The target is a stress protein from Actinomycetes, possibly a single domain of it, and the binder is a nanobody.

Target sequence: MIRNVVVGRVREGVPAEAIERGLQALRDLTVDGVDFRLVAGLDLGLREGGASFAITGDFVDEDAYRTYDLDAEHNRIRAEMFAPISEIILRVQFRLPD

Starting nanobody: QVQLVESGGGLVQAGGSLRLSCAASGRTYSVDGYGWFRQAQGKEREFVATINVGTRVTYYTNSVKGRFTISRDDATNTVYLQMNSLKPEDTAIYYCAAAEVEIYLDNPPPSLYSYWGQGTQVTVSS

Predicted complex (target, then binder):
């Protein structure tokens, strides 16, 4: 089991509604032949100067993650809904304990 | 480990064109963006252009907008910089760079890029 973690920072002045539209599009996304559980949310503002949103997804293996990562609709959402509002987006993938 | 190898540099007359290539190899699936930087003699390395892999979003420094085009061929993992209407002030060593973060900044600092090529010299004579 692999967990993908995405942390992004948006441009100054971007309203929470714009971020949430992108997060909801990802929550609604399905990718043929890949089962994944996606959880996403806005930063709570508990620290200053941090990120704006986070996304986690759990995949059975690396091939499942790569199929999701390369999916055309997934990447359309990134390009149309996240790229225009974002400054930097970071990703990390790690293995979950069995 | 990502290896970047530039080619296509050389001497060209002002107003001319040149196409730089950057062949990327190794663990390139982790690369979110490629960029071109340049360094003129006695100056700091400066941003020229960047392209995001998945989103294909591009950014250019103001002095090259309309003259330079960054592109990427997915099949060959090759990044290009098409340079048109070249000026003497474009003379520099051009470096290909790769980042493992998505960068949507107009003037990203070199520190965001983890891998660098050896550079290729471009000389524009007046």
């Amino acid at each position: 089991m692999i967990r993908n973690v995405v942390v992004g920072r948006v441009r100054e002045g971007v309203p929470a509604e714009a971020i949430e539209r992108g997060l909801q599009a990802l929550r609604d996304l399905t990718v043929d032949g890949v089962d994944f559980r996606l959880v996403a949310g806005l930063d709570l503002g508990l620290r200053e100067g941090g990120a704006s949103f986070a996304i986690t997804g759990d995949f059975v293996d690396e091939d499942a993650y790569r199929t999701y990562d390369l999916d055309a609709e997934h990447n359309r959402i990134r390009a149309e809904m996240f790229a225009p509002i974002s400054e930097i987006i970071l990703r990390v993938q790690f293995r979950l304990p069995d | 480990q990502v290896q970047l190898v530039e080619s296509g540099g050389g001497l060209v007359q002002a107003g001319g064109s040149l196409r730089l290539s950057c062949a990327a190899s190794g663990r390139t699936y982790s690369v979110d963006g490629y960029g071109w930087f340049r360094q003129a003699q006695g100056k700091e390395r400066e941003f020229v252009a960047t392209i995001n892999v998945g989103t294909r979003v591009t950014y250019y420094t103001n002095s090259v907008k309309g003259r330079f085009t960054i592109s990427r061929d997915d099949a060959t993992n090759t990044v290009y910089l098409q340079m048109n209407s070249l000026k003497p002030e474009d003379t520099a060593i051009y470096y290909c760079a790769a980042a493992e973060v998505e960068i949507y900044l107009d003037n990203p600092p070199p520190s965001l890029y983890s891998y660098w090529g050896q550079g290729t010299q471009v000389t524009v004579s007046s």

The target's site spans helical residues (Arg66, Asn75, Arg78, Ala79, Ala83), a strand from Glu87 to Arg91, and the loop residues Arg11 and Ser86. Numbering runs sequentially along each chain, with no antibody scheme. All structures and binding effects here are computed rather than measured, and may be mistaken. Each candidate is built on and compared with the template, the best design so far. Mutations are always in the nanobody.

Q: What does Y104F do in CDR3?

A: The predicted effect is strongly negative. Tyr104 lies against the target's Ala83, Ser86 and Glu87, with backbone hydrogen bonds to Arg11 and Glu87. Phenylalanine lacks only the hydroxyl, yet no reliable complex emerges, suggesting that this spot needs polarity as well as a ring.

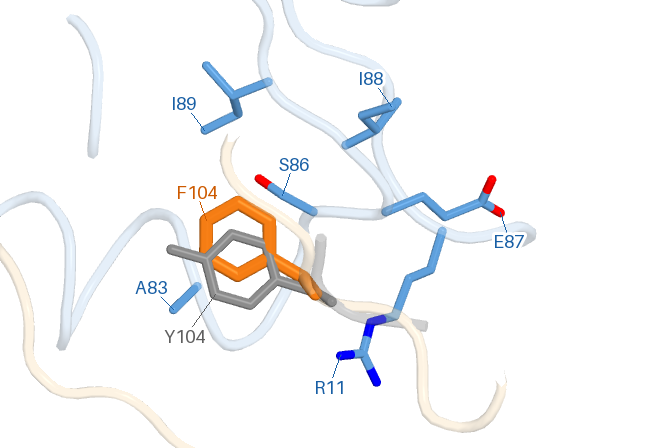
Y104F near Arg11, Ala83, Ser86 and Glu87, with the old side chain gray, the new one orange and target residues blue. Throughout, dashed lines are the polar contacts of just the one model drawn; the text goes by what most predictions agree on, which may be fewer bonds.

Q: What about L105A, one position along?

A: Its predicted effect is negative. Leu105 rests on the target's Glu87 and Ile88, whereas the alanine version has no dependable placement. A methyl group is probably too small to cover this stretch of strand.

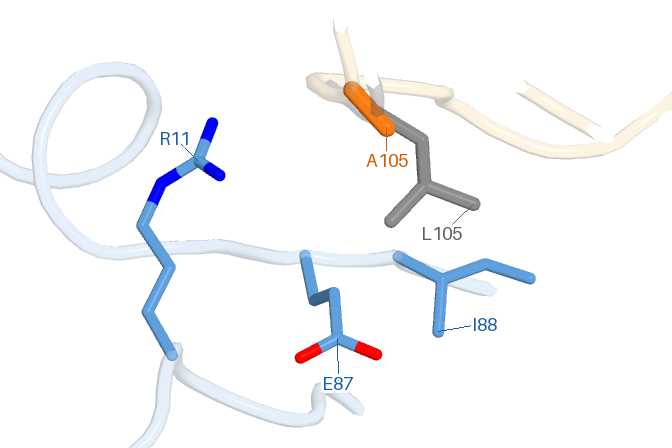
L105A beside the target's Glu87 and Ile88.

Q: How does Y104E fare?

A: It has a large negative predicted effect, and the binding mode becomes uncertain. Glutamate is polar, but it gives up the flat ring that met Ala83 and Ser86 and may be repelled by the target's Glu87.

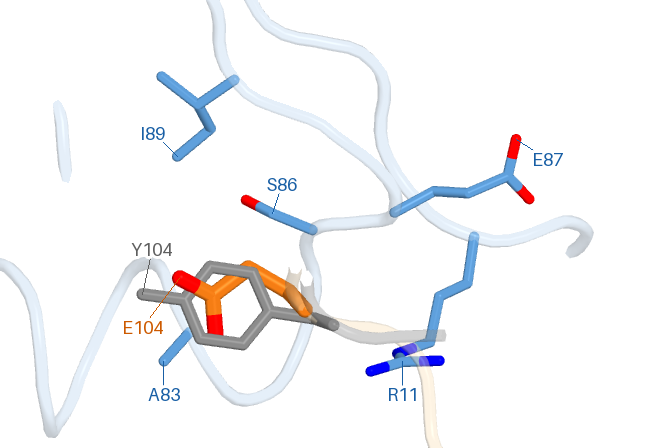
Y104E with the target's Arg11, Ala83, Ser86 and Glu87.

Q: What follows from T55I in CDR2?

A: The prediction is negative. Thr55 sits against Arg78 and Ala79 on the target helix, and with isoleucine the nanobody cannot be placed with confidence. Either the added bulk or the missing hydroxyl could be responsible.

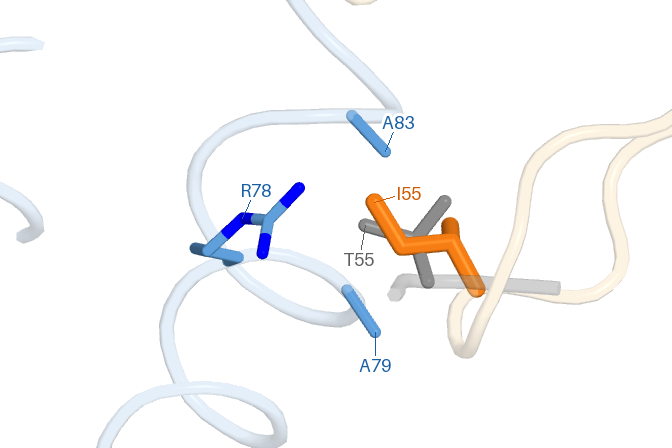
T55I next to the target's Arg78 and Ala79.

Q: What happens with G54T+Y104D?

A: Together they are strongly negative in the prediction, leaving no trustworthy complex. Gly54 in CDR2 only grazes the target's Asn75 and Arg78, and threonine could crowd them or strain the loop. Aspartate removes the ring at 104, as glutamate did, but the mutations' separate shares are unknown.

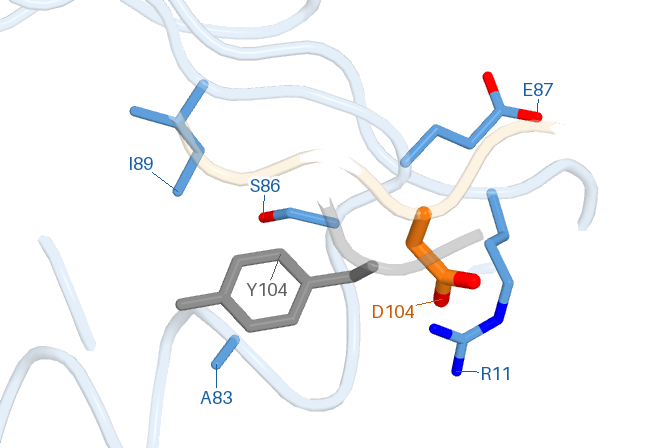
Y104D amid the target's Arg11, Ala83, Ser86 and Glu87.

Q: What is the result of Y104I?

A: A large negative effect is predicted, again without a settled binding mode. Branched, nonpolar isoleucine offers neither a flat face nor a polar group, which may make it a poor match for the surface around the target's Ser86.

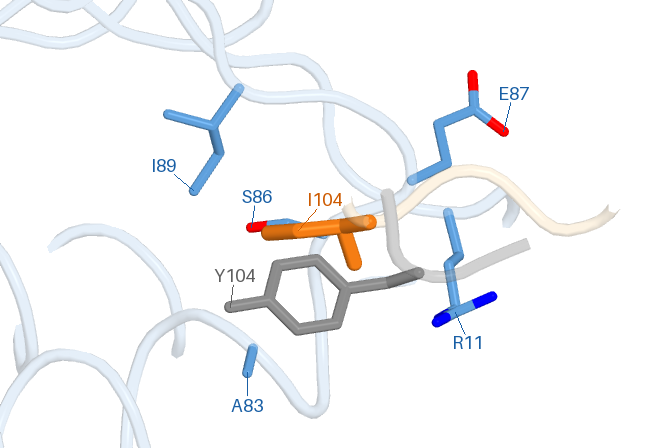
Y104I by the target's Arg11, Ala83, Ser86 and Glu87.

Q: How does V101E play out in CDR3?

A: The predicted effect is neutral, so the starting design remains the template. Glutamate leans on the target's Leu90 just as valine does. Its methylene groups probably supply the contact while the charge stays exposed to water.

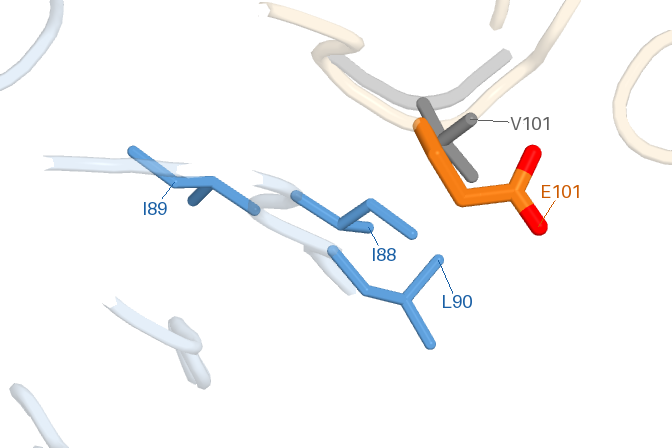
V101E alongside the target's Leu90.

Q: What does T55V do?

A: This candidate is predicted to be negative. Valine keeps the contact with the target's Ala79 but loses Arg78. Since valine is nearly threonine's shape, and isoleucine also fared poorly, the hydroxyl seems to matter beside this charged residue.

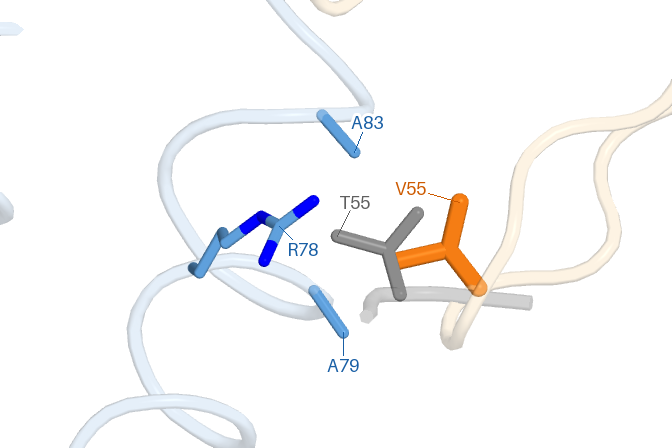
T55V facing the target's Arg78 and Ala79.

Q: And V101I?

A: The prediction is essentially unchanged. Isoleucine still meets the target's Leu90, but its extra carbon finds no new partner, and the nanobody's Leu112 loses touch with the target's Ile88.

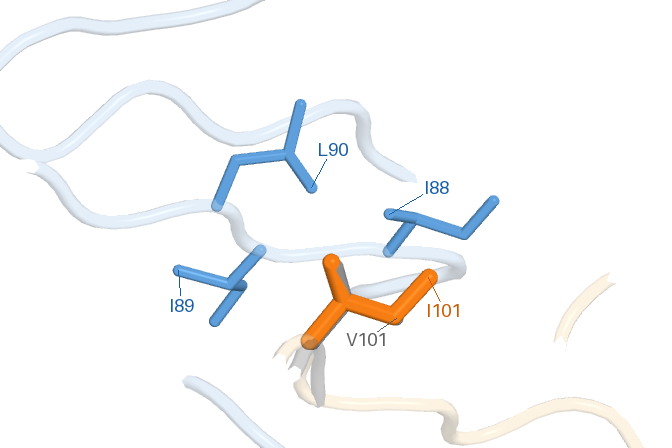
V101I near the target's Ile88 and Leu90.

Q: What comes of E102W in CDR3?

A: The predicted effect is heavily negative. Glu102 forms salt bridges with the target's Arg78 and Arg91, lies against Ile89 and pairs with its backbone. With tryptophan, no convincing complex is found, probably because a bulky neutral ring cannot stand in for an acid between arginines.

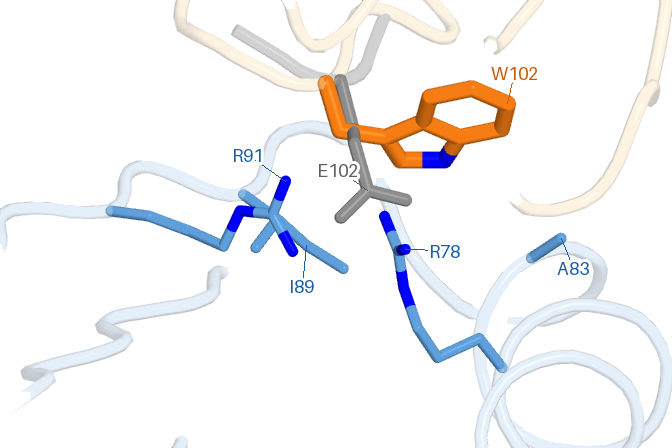
E102W among the target's Arg78, Ile89 and Arg91.

Q: How does I103V compare with the template?

A: It is neutral in the prediction. Isoleucine and valine alike merely brush the target's Glu87, so removing a carbon from this CDR3 position appears to cost little.

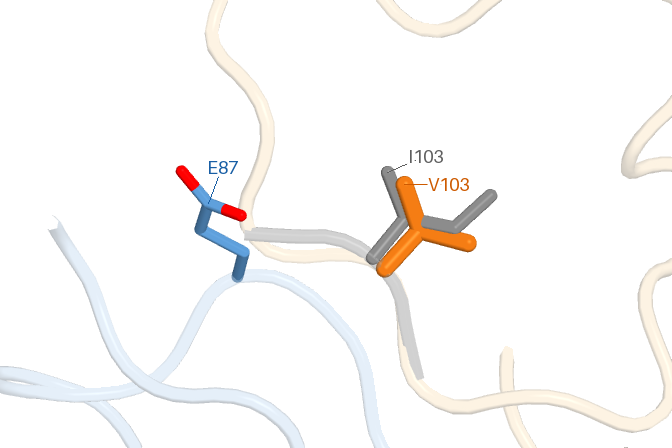
I103V and the target's Glu87.

Q: What is the effect of V101L?

A: The predicted effect is positive, and this candidate becomes the template. Leucine keeps valine's contact with the target's Leu90 and also reaches Ile88. It branches farther from the backbone than valine or isoleucine, which plausibly lets it span this hydrophobic patch.

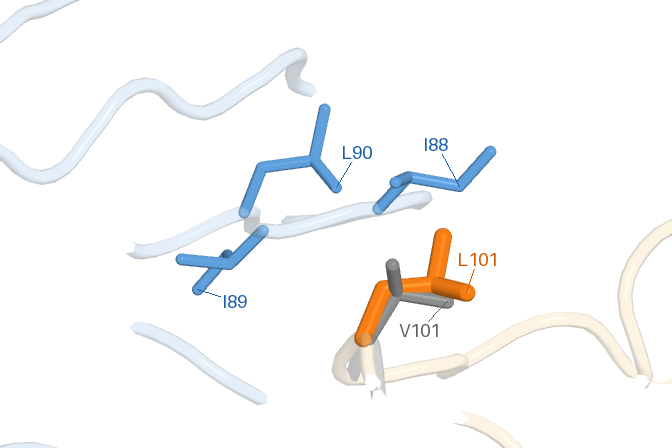
V101L with the target's Ile88 and Leu90.

Q: What happens with L101Q+Y104H?

A: The net predicted effect is neutral, and neither mutation is kept. Gln101 holds the target's Leu90 but not Ile88, which the nanobody's Ile103 now touches, and Tyr59 in CDR2 loses its hydrogen bond to the target's Arg11. His104 reproduces the tyrosine's contacts. Although it is not tested alone, this fits the idea that position 104 needs a ring with a polar group.

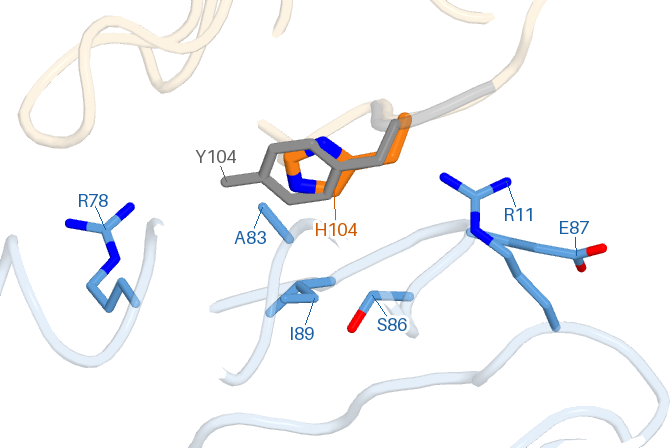
Y104H beside the target's Arg11, Ala83, Ser86 and Glu87.

Q: What does L112I do in CDR3?

A: Here the prediction is negative. Leu112 rests on the target's Ile88, while isoleucine makes no lasting contact, and the nanobody's Leu101 slips off Ile88 too. The altered branching may disturb how these side chains nest together.

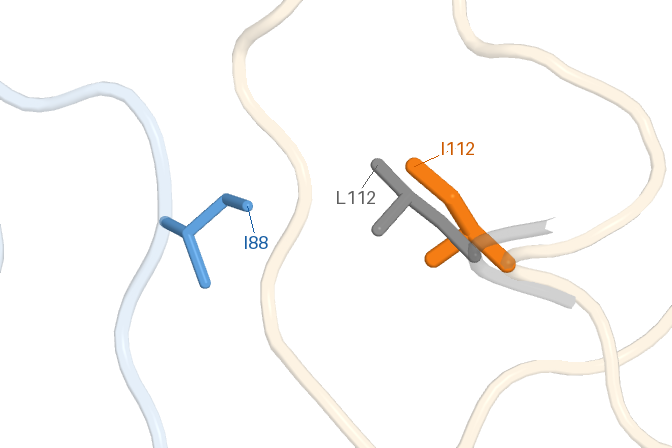
L112I near the target's Ile88.

Q: How does E102D fare?

A: A large positive effect is predicted, and Asp102 joins Leu101 in the template. Aspartate preserves the salt bridges to the target's Arg78 and Arg91 and the backbone pairing and contact with Ile89, though it no longer nestles against Arg91. These contacts do not explain the gain. Perhaps the shorter side chain positions the same charge with less flexibility to lose.

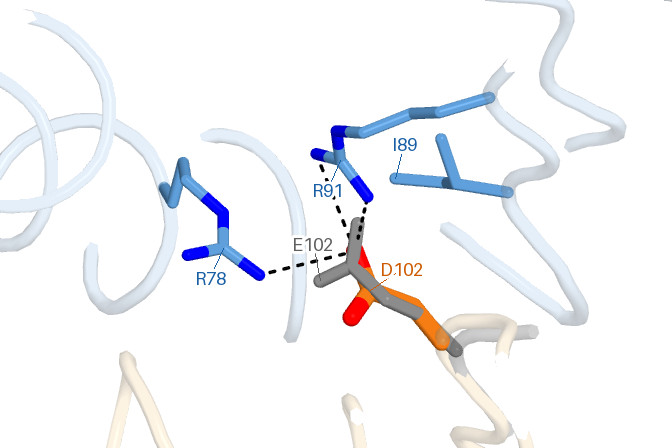
E102D with the target's Arg78, Ile89 and Arg91.

Q: What about L101A?

A: The predicted effect is strongly negative. Leucine presses on the target's Leu90 in this template, but alanine only skims Ile89 and Leu90. The nanobody's Asp32 gains a salt bridge to Arg91 and its Leu112 meets Ile88, without making up the loss. Position 101 apparently needs enough length to cover Leu90.

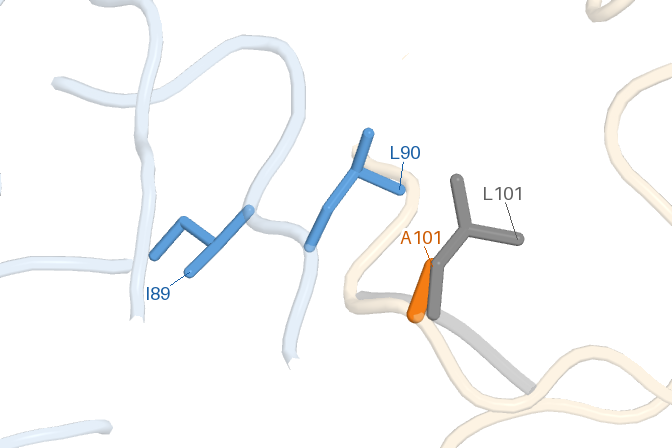
L101A by the target's Ile89 and Leu90.

Q: What follows from Y29M+Y59D?

A: The pair is predicted to be positive, and both mutations enter the template. Met29 in CDR1 lies against the target's Arg66, as tyrosine did. Asp59 gives up the hydrogen bond to the target's Arg11 and has no stable contact, while the nanobody's Leu105 gains a backbone hydrogen bond with Glu87. Better strand pairing may be the reason, but neither mutation can be credited alone.

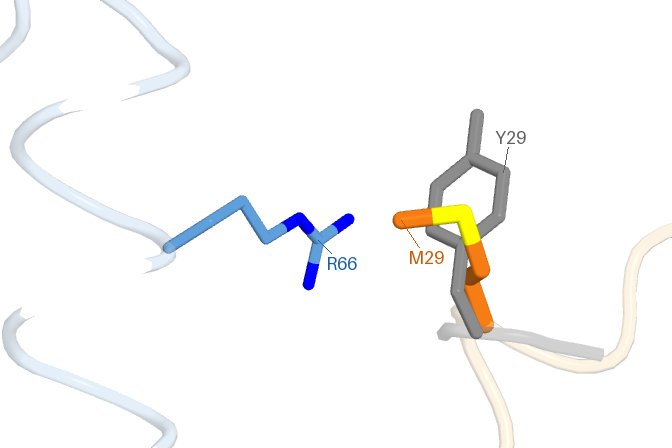
Y29M against the target's Arg66.

Q: What does D102G do?

A: Its predicted effect is strongly negative, so Asp102 stays. Glycine retains the backbone bond to the target's Ile89 but loses the side-chain contact and the salt bridges. The nanobody's Asp32 takes over Arg78 and Arg91 and its Tyr104 meets Ile89, while Leu105 loses its backbone bond to Glu87. An acid elsewhere seems a poor substitute, and glycine may also loosen the loop.

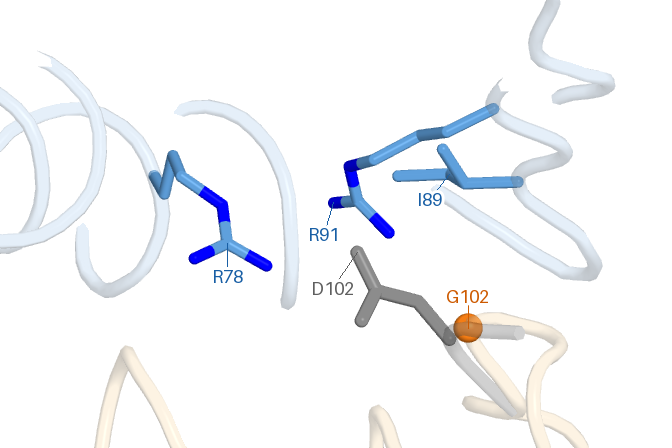
D102G near the target's Arg78, Ile89 and Arg91.

The best design overall carries Y29M+Y59D+V101L+E102D. Its interface is modelled with confidence, and its predicted binding is far better than the starting nanobody's.

Final sequence: QVQLVESGGGLVQAGGSLRLSCAASGRTMSVDGYGWFRQAQGKEREFVATINVGTRVTDYTNSVKGRFTISRDDATNTVYLQMNSLKPEDTAIYYCAAAELDIYLDNPPPSLYSYWGQGTQVTVSS

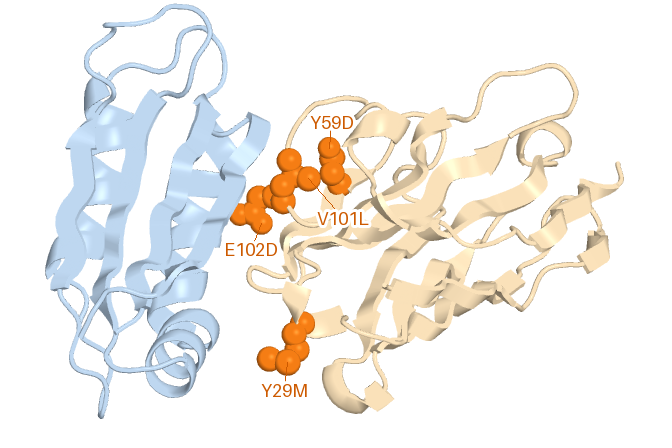
The whole final complex, with the target pale blue, the nanobody pale orange and the side chains that differ from the start as orange spheres.

The predictions favor a CDR3 that pairs its backbone with the target strand at Glu87 and Ile89. Along that loop they favor an acid at 102, preferably aspartate, for the target's Arg78 and Arg91, and a polar ring at 104, tyrosine or possibly histidine, near Arg11, Ala83 and Ser86. Leucines at 101 and 105 cover the target's Ile88 and Leu90, and leucine is preferred to isoleucine at 112, although it makes no steady contact in the final model. Outside CDR3, the nanobody's Thr55 suits the target's Arg78 and Ala79, with Val57 also on Ala79 and Met29 on Arg66. The predictions argue against alanine at 101 or 105, loss of the acid at 102, acidic or wholly nonpolar side chains at 104, and valine or isoleucine at 55.